# An antibody at the helix and loops of a Nudix protein

An arginine, positively charged and able to donate several hydrogen bonds, sits in a loop of the target, a Nudix hydrolase domain-containing protein from a Candidatus Bathyarchaeota archaeon. The site also includes a glutamate-bearing helix and a short hydrophobic strand.

The target sequence, possibly a single domain: MSRGDGWIDEELFGKIRGIMPLCSVDLLVVYEGKLLLMIRNNEPGKGWWFTPGGRVLYGETLEQTALRELEEETGLTVVGLEKKGVMCHLWPKGHFVTTFFRVDVSDDNVRLNNEHSAYKWVDKITDDLHPFVRQMIEESEIFM

The starting antibody Fv, numbered sequentially along each chain: VH: QVQLQHSGGGLEQPGGSLRISCAASGFPVKYNKMSWVRQAPGKGLQWVSTIEYLDGGTHYADSVRGRFTVSRDTSKNMVYLQMNSLRVEDTALYYCVKFSTSPSFWGQGTLVTVSS VL: DIQMTQSPATLSVSPGETVTLSCRASQSVGDKLAWYRHKAGQAPMILVSGASNRASGAPARFSGSGYGTEFTLTITSLQSEDFAVYYCLQYHQYPLTFGQGTKVEVK

Predicted complex (target, then binder):
Amino acid sequence: MSRGDGWIDEELFGKIRGIMPLCSVDLLVVYEGKLLLMIRNNEPGKGWWFTPGGRVLYGETLEQTALRELEEETGLTVVGLEKKGVMCHLWPKGHFVTTFFRVDVSDDNVRLNNEHSAYKWVDKITDDLHPFVRQMIEESEIFM
Amino acid sequence: QVQLQHSGGGLEQPGGSLRISCAASGFPVKYNKMSWVRQAPGKGLQWVSTIEYLDGGTHYADSVRGRFTVSRDTSKNMVYLQMNSLRVEDTALYYCVKFSTSPSFWGQGTLVTVSS
Amino acid sequence: DIQMTQSPATLSVSPGETVTLSCRASQSVGDKLAWYRHKAGQAPMILVSGASNRASGAPARFSGSGYGTEFTLTITSLQSEDFAVYYCLQYHQYPLTFGQGTKVEVK
């Protein structure tokens, strides 16, 4: 798994983020009827319980992005992958067109990286969820 | 229960061919990267090849490029390493590995010996 | 190709000691660095990935740090099963490359 293709240094990325909408993927990771949420360490959405995900790199398909981001952020083993929808995430400093996937995994042994500080598995929508996360859960019918 | 079960291996002569196999259970190889890593007697670990998830793109160490082919059968959930034009220096214990930033899952390895 | 150099080559220590192993990359690999413990007769065991993220099955006494070209693995209160060979691996780019290993042996 080579790094370098599609990577953008932080200074250049900051400029691009301010003037262009970006493509991203969000992952609704499911194990035994529960959904994975993770605390974000970086903007946008720092400090929120959010779905794992990330930017589509140059040359990647949406499915390739989904699998790469799951591996990098959780280390979980994928057993199923299903595209569920597309929405815009309009942050104060960022415009993302995000495709969200349902991802079924074989266990719940999340391995955090430095992009997230904690994780939890939830079995229902709660009042304190970020509006973007709530919408993705509802459109994906994760909890039926 | 993720498991990687090796098969194949054995003794071959220089210039010969051998195919080793890895049966994956508990996850589909289609959605997961699979690698071969080897360790020659008295040596360290050496990456040999990787087959990518989804489209099955392949990568090889220079020492085996052109001689070894990694492949998979996603319907049988199998990964293969076809080893042609074998050399004595290919003698090693070959591991099938789910390589990632997550916990690695390693098979037990299969021994390939190349000698005249 | 990115060459990974481990030091020391061999480390002779007593149980209960704290040890630090080093791994240097010939060019930046960012945080794409993993550490493995390899005991004879067993498959390698992942200890750390992402330079500092301890694997879920790895004992708490293992910790990693570093970024770019310089990385360390620290083992606090060394146990009997820790007398083994340790490898670092960069997975930043192909070809994937391991260091040559550090053998940790009983004094």

Nothing here is measured: structures and binding effects alike are computational predictions. Each candidate is built on the best design so far, the parent, and compared with it.

## The heavy-chain loops at the strand and helix

The bottom line on heavy-chain Tyr31Trp/Asn32Arg, in CDR-H1, is much poorer predicted binding. In the parent, Tyr31 lies along target residues Val78 to Leu81, and Asn32 hydrogen-bonds to the Val78 backbone. The candidate cannot be placed reliably, perhaps because this close fit cannot accommodate both larger side chains.

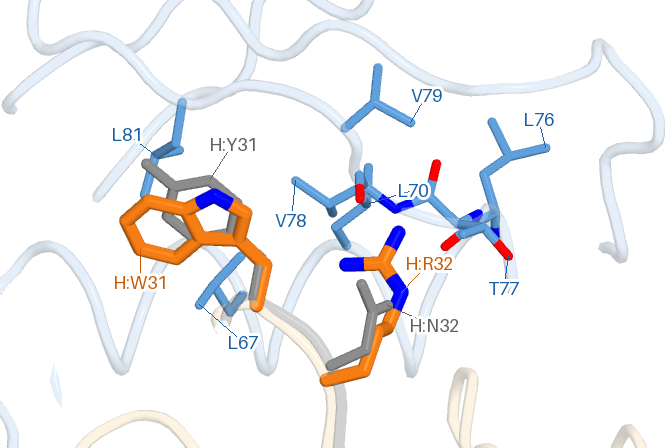
Heavy-chain Tyr31Trp/Asn32Arg overlaid on the parent's pose, with old side chains gray, new ones orange, and target residues, including Val78, Val79 and Leu81, blue. Here and below, any dashes link polar atoms that lie close in one sampled model; the discussion ignores those that don't recur across predictions.

For heavy-chain Lys33Tyr/Lys98Ser with light-chain Asp31Pro, the takeaway is that predicted binding deteriorates sharply. The parent's lysines, in CDR-H1 and CDR-H3, rest against target Met1 and Thr77 respectively, while Asp31 in CDR-L1 has no lasting contact. No dependable pose emerges; removing positive charge near an acidic helix may contribute.

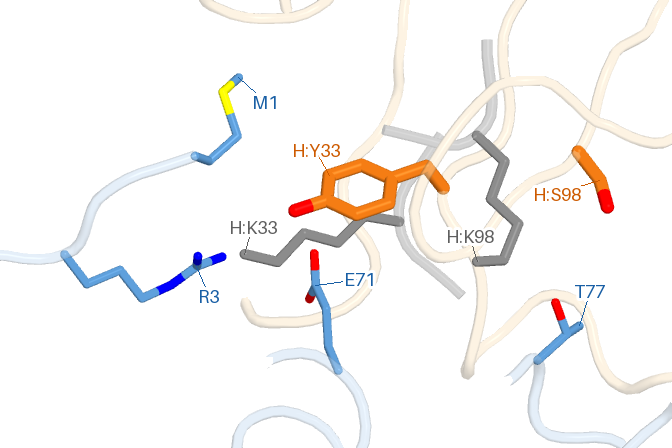
Heavy-chain Lys33Tyr/Lys98Ser beside target Met1, Arg3, Glu71 and Thr77.

What heavy-chain Tyr31Asn/Tyr53Phe does is greatly reduce modelled binding. Tyr53, in CDR-H2, leans on target Leu67, and phenylalanine keeps its ring. Asparagine, however, gives up the aromatic surface covering the target strand, a plausible but unisolated cause of the uncertain pose.

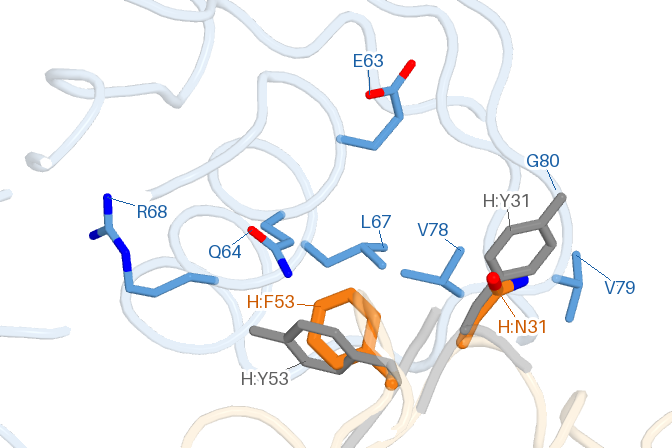
Heavy-chain Tyr31Asn/Tyr53Phe overlaid on the parent's pose near target Leu67, Arg68 and Val78.

Should heavy-chain Gly26Leu/Tyr53Met/Ser102Pro be adopted, the target is expected to be held far more weakly. Gly26 in CDR-H1 and Ser102 in CDR-H3 only skim the target, but these edits restrict their backbones, while methionine removes the ring beside target Leu67. Any of them could explain the unresolved placement.

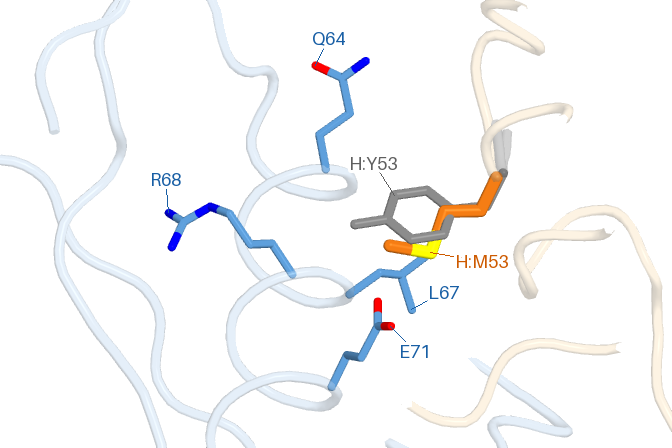
Heavy-chain Tyr53Met beside target Gln64, Leu67, Arg68 and Glu71.

In predicted binding, heavy-chain Pro28Ile/Ser100Arg makes the binder far inferior to the parent. Pro28 in CDR-H1 meets target Val79, and Ser100 in CDR-H3 grazes target Glu71. Arginine might complement that acid, yet no trustworthy complex forms, possibly through crowding or loss of proline's rigidity.

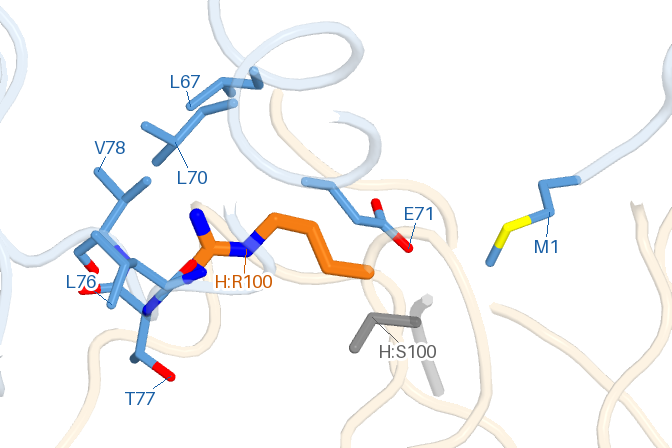
Heavy-chain Ser100Arg overlaid on the parent's pose near target Leu70, Glu71 and Leu76.

Under heavy-chain Phe27Ser/Tyr31Thr, interaction is predicted to be strongly disfavoured. The parent's CDR-H1 rings cover target Thr77 and the adjoining strand. Small polar replacements would bury much less surface, which may be why the model finds no convincing arrangement.

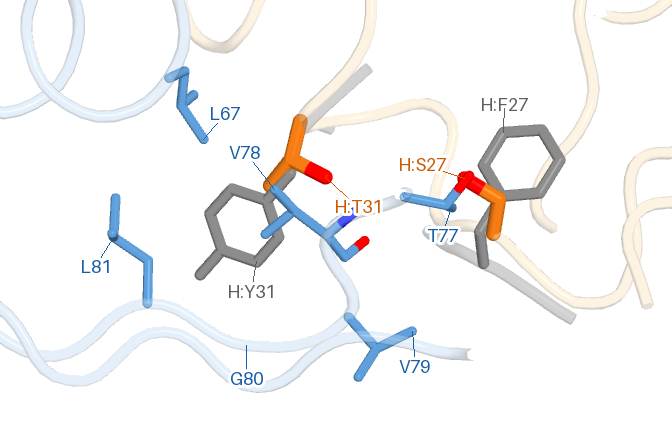
Heavy-chain Phe27Ser/Tyr31Thr overlaid on the parent's pose near target Thr77, Val78 and Val79.

The bottom line on heavy-chain Tyr31Gln with light-chain Gln93Ser/Tyr94Ser is far poorer computed binding. In CDR-L3, Gln93 brushes the target's N-terminus, while Tyr94 contacts target Met1 and hydrogen-bonds to its backbone. With rings removed at separate patches, the pose becomes unreliable. Every Tyr31 replacement has fared badly, though always alongside other edits.

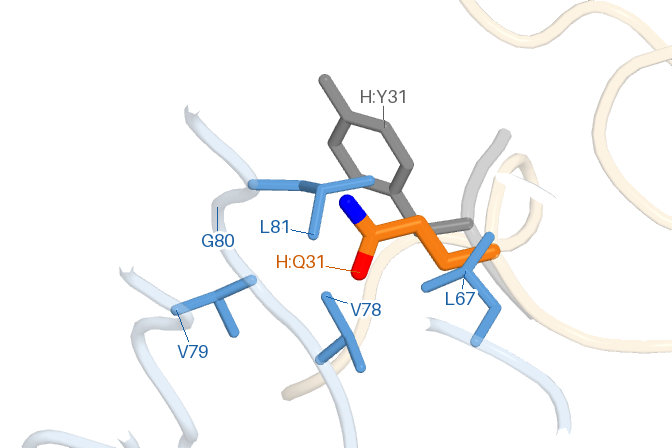
Heavy-chain Tyr31Gln overlaid on the parent's pose near target Val78, Val79 and Leu81.

## The light-chain edge and the helix face

For heavy-chain Phe99Glu with light-chain Gly50Arg/Tyr91Lys, the takeaway is that predicted binding holds about steady. Positions 99 in CDR-H3 and 91 in CDR-L3 lose faint contacts with target Glu71 and Met1, while Arg50 in CDR-L2 just reaches target Glu72, Leu112 and Asn113. Heavy-chain Ser102 gains contact with target Arg111 as light-chain Tyr94 stops resting against Met1. These small exchanges seem to cancel, and the parent stays.

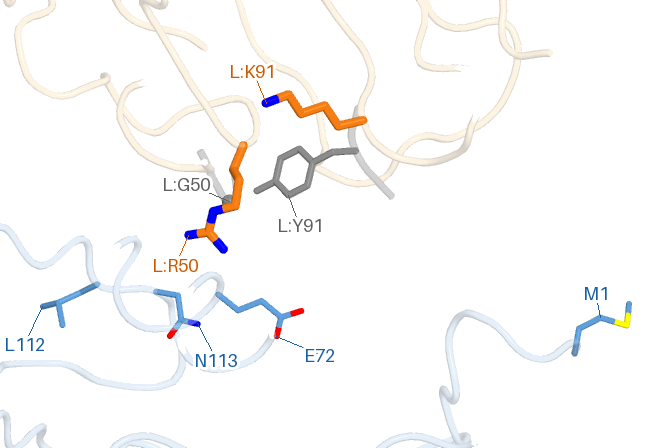
Light-chain Gly50Arg/Tyr91Lys with target Met1, Glu72, Leu112 and Asn113.

What heavy-chain Lys33Met with light-chain Lys32Trp/Ala55Gly does is sharply reduce predicted binding. Replacing Lys32 in CDR-L1 should relieve repulsion from target Arg3, and Ala55 in CDR-L2 scarcely meets target Arg111. Yet no credible pose results; tryptophan's bulk or the loss of Lys33 may outweigh that relief.

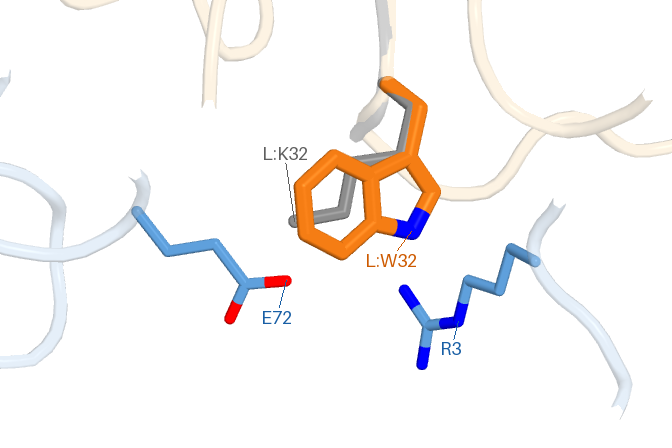
Light-chain Lys32Trp overlaid on the parent's pose near target Arg3 and Glu72.

Should heavy-chain Leu54Phe and light-chain Asn53Lys be adopted, the modelled hold on the target becomes far weaker. Leu54 in CDR-H2 nestles against Glu63, Gln64 and Leu67 of the target helix, while Asn53 in CDR-L2 adjoins target Arg111. The doubtful pose could reflect a poorly fitting ring, like charges brought together, or both.

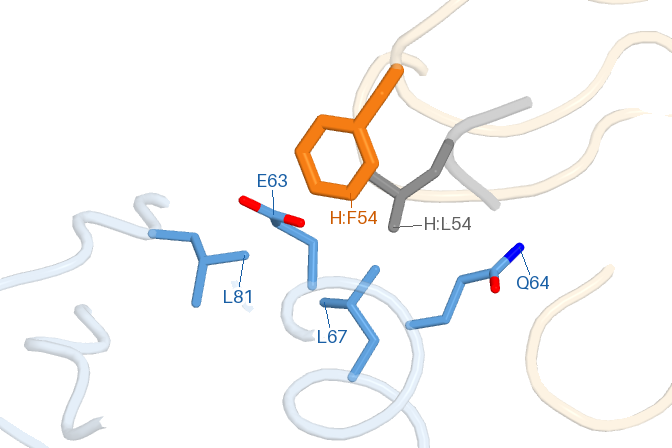
Heavy-chain Leu54Phe beside target Glu63, Gln64, Leu67 and Leu81.

## CDR-H3 at the end of the helix

In predicted binding, heavy-chain Gly57Lys/Thr101Arg makes the binder superior to the parent. Position 57 in CDR-H2 has no persistent contact before or after. Where Thr101 only grazes the target, Arg101 hydrogen-bonds to the backbones of target Glu71, Glu72 and Arg111, and heavy-chain Ser100 gains a bond to the target's Gly75 backbone. Exposed carbonyls at a helix end welcome such donors, which may explain the gain. Both edits are carried forward.

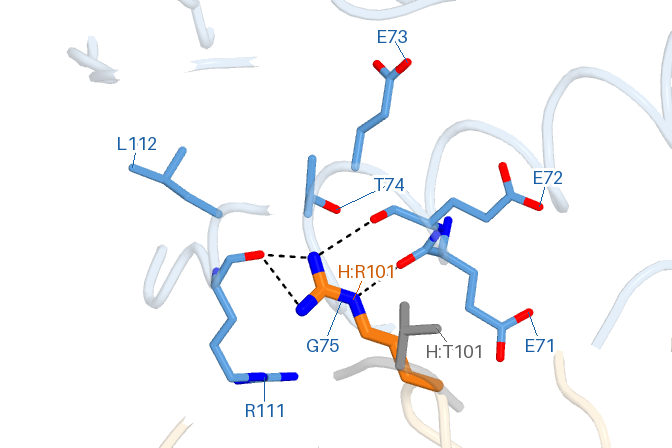
Heavy-chain Thr101Arg among target Glu71, Glu72, Gly75 and Arg111.

Under heavy-chain Glu52Met/Leu54Ile/Ser100Tyr, the computed interaction is strongly disfavoured. In this parent, Glu52 in CDR-H2 forms a salt bridge with target Arg3, Leu54 fits the helix, and Ser100 hydrogen-bonds to target Gly75 and Arg111. The edits remove a charge, reshape a hydrophobic contact and enlarge a small polar residue, leaving no secure placement and no single culprit.

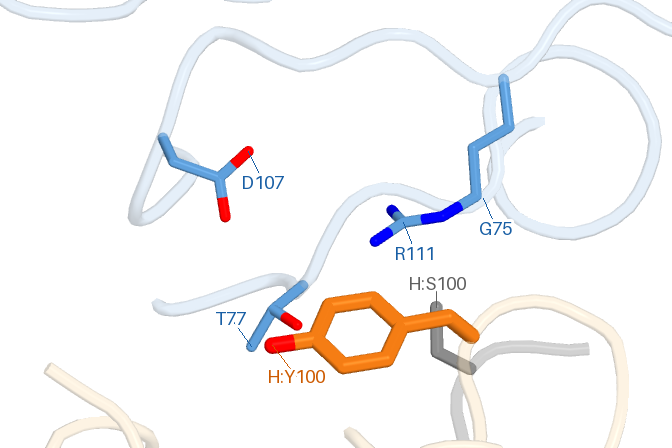
Heavy-chain Ser100Tyr near target Gly75, Thr77, Asp107 and Arg111.

## CDR-L2, CDR-H3 and the Arg111 loop

The bottom line on heavy-chain Pro103Lys with light-chain Asn53Tyr is improved predicted binding. Position 103 in CDR-H3 still lacks a stable contact, and Tyr53, like the asparagine, only brushes target Leu112. Light-chain Ser56 gains contact with target Asn109, but heavy-chain Lys98 and Arg101 lose hydrogen bonds to target Thr77 and Glu71. The contacts do not explain the improvement. Both edits are kept.

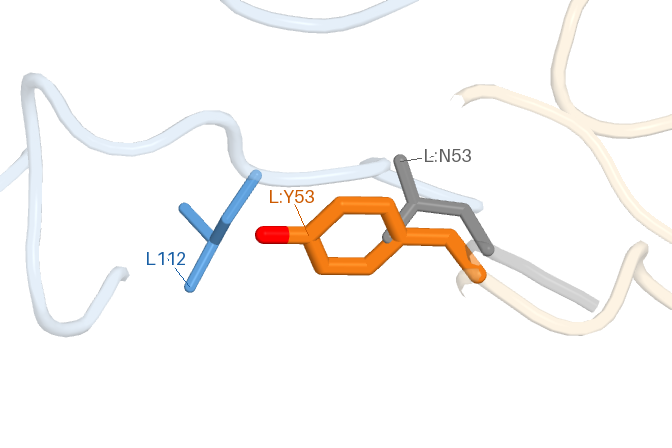
Light-chain Asn53Tyr beside target Leu112.

For heavy-chain Lys33Met with light-chain Ser56Asp, the takeaway is that predicted binding deteriorates. Asp56 in CDR-L2 turns simple contact with target Asn109 into a hydrogen bond and adds a salt bridge to target Arg111. Methionine, however, forfeits the salt bridge that Lys33 now makes with target Glu71. That loss, or the cost of stripping water from aspartate, may outweigh the gains.

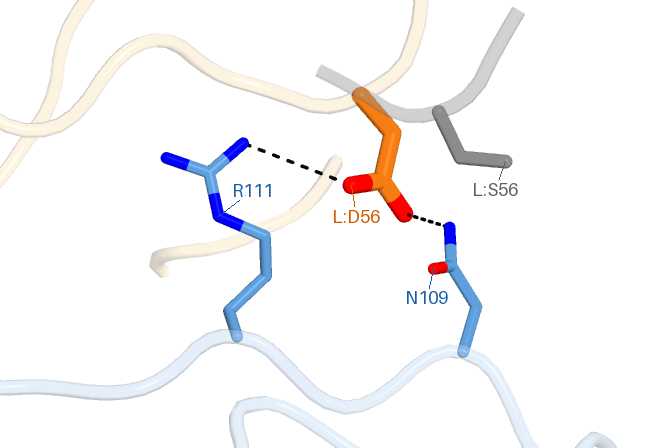
Light-chain Ser56Asp beside target Asn109 and Arg111.

What heavy-chain Arg101Thr with light-chain Tyr53Asn/His92Tyr does is boost predicted binding. The restored Thr101 now hydrogen-bonds to both backbone and side-chain atoms of target Glu71 and Arg111, so this spot apparently suits more than one donor. Asn53 settles against target Asn113, Tyr92 in CDR-L3 newly grazes target Ser2, and heavy-chain Ser102 meets target Gly75. Heavy-chain Lys33 and Asp55 lose their bonds to target Glu71 and Gln64. All three edits are carried forward, with credit unresolved.

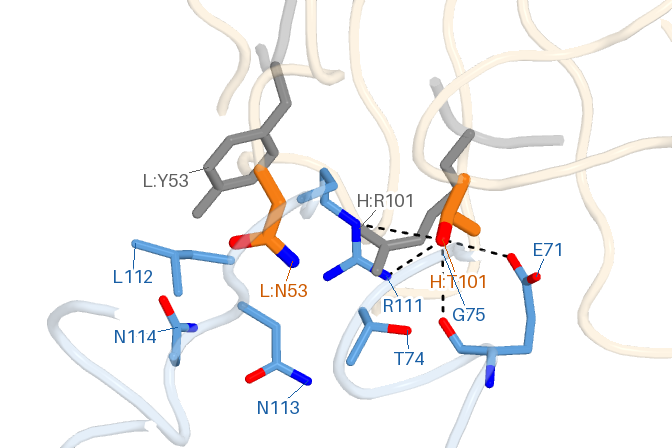
Heavy-chain Arg101Thr and light-chain Tyr53Asn near target Glu71, Arg111 and Asn113.

Should heavy-chain Val29Ile and light-chain Asn53Tyr be adopted, the target is expected to be held about equally tightly. Position 29 in CDR-H1 remains without steady contact. Tyr53 spreads across target Arg111 to Asn114 and bonds to the Asn114 backbone, while heavy-chain Thr101 shifts its packing from target Glu71 to Arg111. The broader contact brings no clear advantage, so the parent stays.

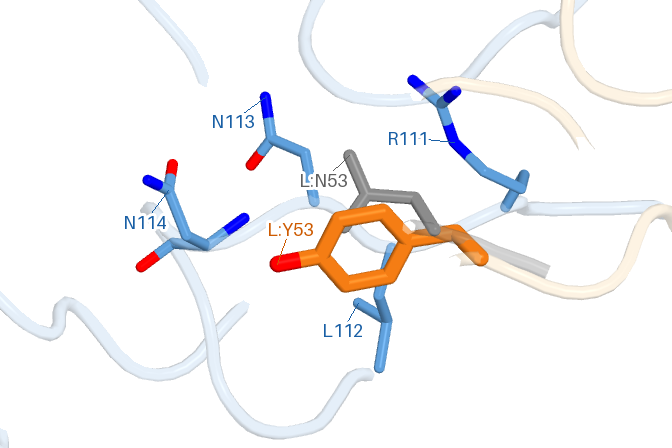
Light-chain Asn53Tyr along target Arg111, Leu112, Asn113 and Asn114.

In predicted binding, heavy-chain Lys103Thr with light-chain Arg54Lys/Tyr92Ile leaves the binder on par with the parent. Position 103 loses a faint contact with target Asn109, position 54 in CDR-L2 still skims target Arg111, and Ile92 brushes target Ser2 and Arg3. Heavy-chain Thr101 sits less closely against target Glu71. These edge positions seem tolerant, and the parent is retained.

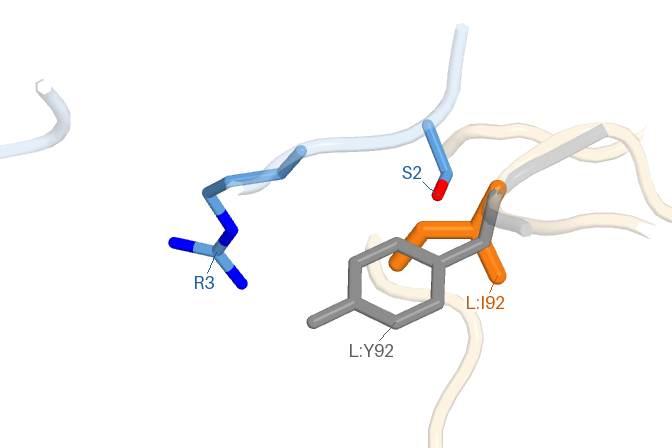
Light-chain Tyr92Ile beside target Ser2 and Arg3.

## The whole interface

The best design overall: VH: QVQLQHSGGGLEQPGGSLRISCAASGFPVKYNKMSWVRQAPGKGLQWVSTIEYLDGKTHYADSVRGRFTVSRDTSKNMVYLQMNSLRVEDTALYYCVKFSTSKSFWGQGTLVTVSS VL: DIQMTQSPATLSVSPGETVTLSCRASQSVGDKLAWYRHKAGQAPMILVSGASNRASGAPARFSGSGYGTEFTLTITSLQSEDFAVYYCLQYYQYPLTFGQGTKVEVK

It differs from the start by heavy-chain Gly57Lys/Pro103Lys and light-chain His92Tyr, and is predicted to bind far better, with a confidently modelled interface. None of these side chains makes substantial target contact, so their effect may be indirect.

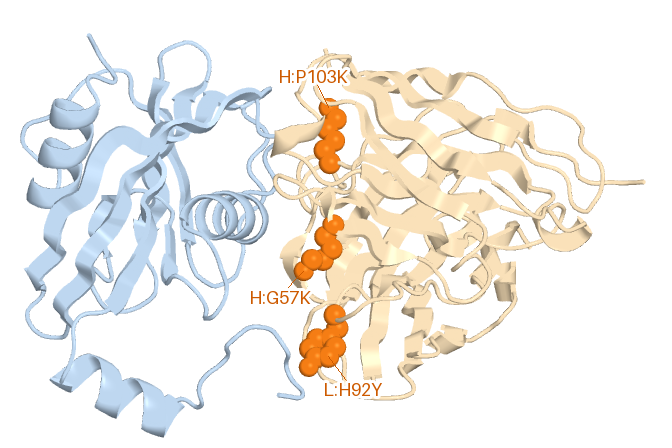
The final complex, with the target pale blue, the binder pale orange and side chains differing from the start as orange spheres.

The predictions favour aromatic and hydrophobic cover from the heavy chain: Phe27, Pro28 and Tyr31 over target Thr77 to Leu81, and Tyr53 and Leu54 around target Leu67. Heavy-chain Asn32 supplies a bond to the target's Val78 backbone, and Lys98 rests against target Thr77. In CDR-H3 they favour small polar side chains, Ser100, Thr101 and Ser102, bonding to target Gly75, Glu71, Arg111 and Asn109, although arginine also serves at 101. Light-chain Ser49, Asn53 and Ser56 provide a neutral polar edge along the target's Arg111 loop.

With the caution that edits always came in groups, the predictions argue against replacing heavy-chain Tyr31, Tyr53, Leu54 or Lys33, enlarging Ser100, or assuming that an added salt bridge or a broader contact will strengthen binding.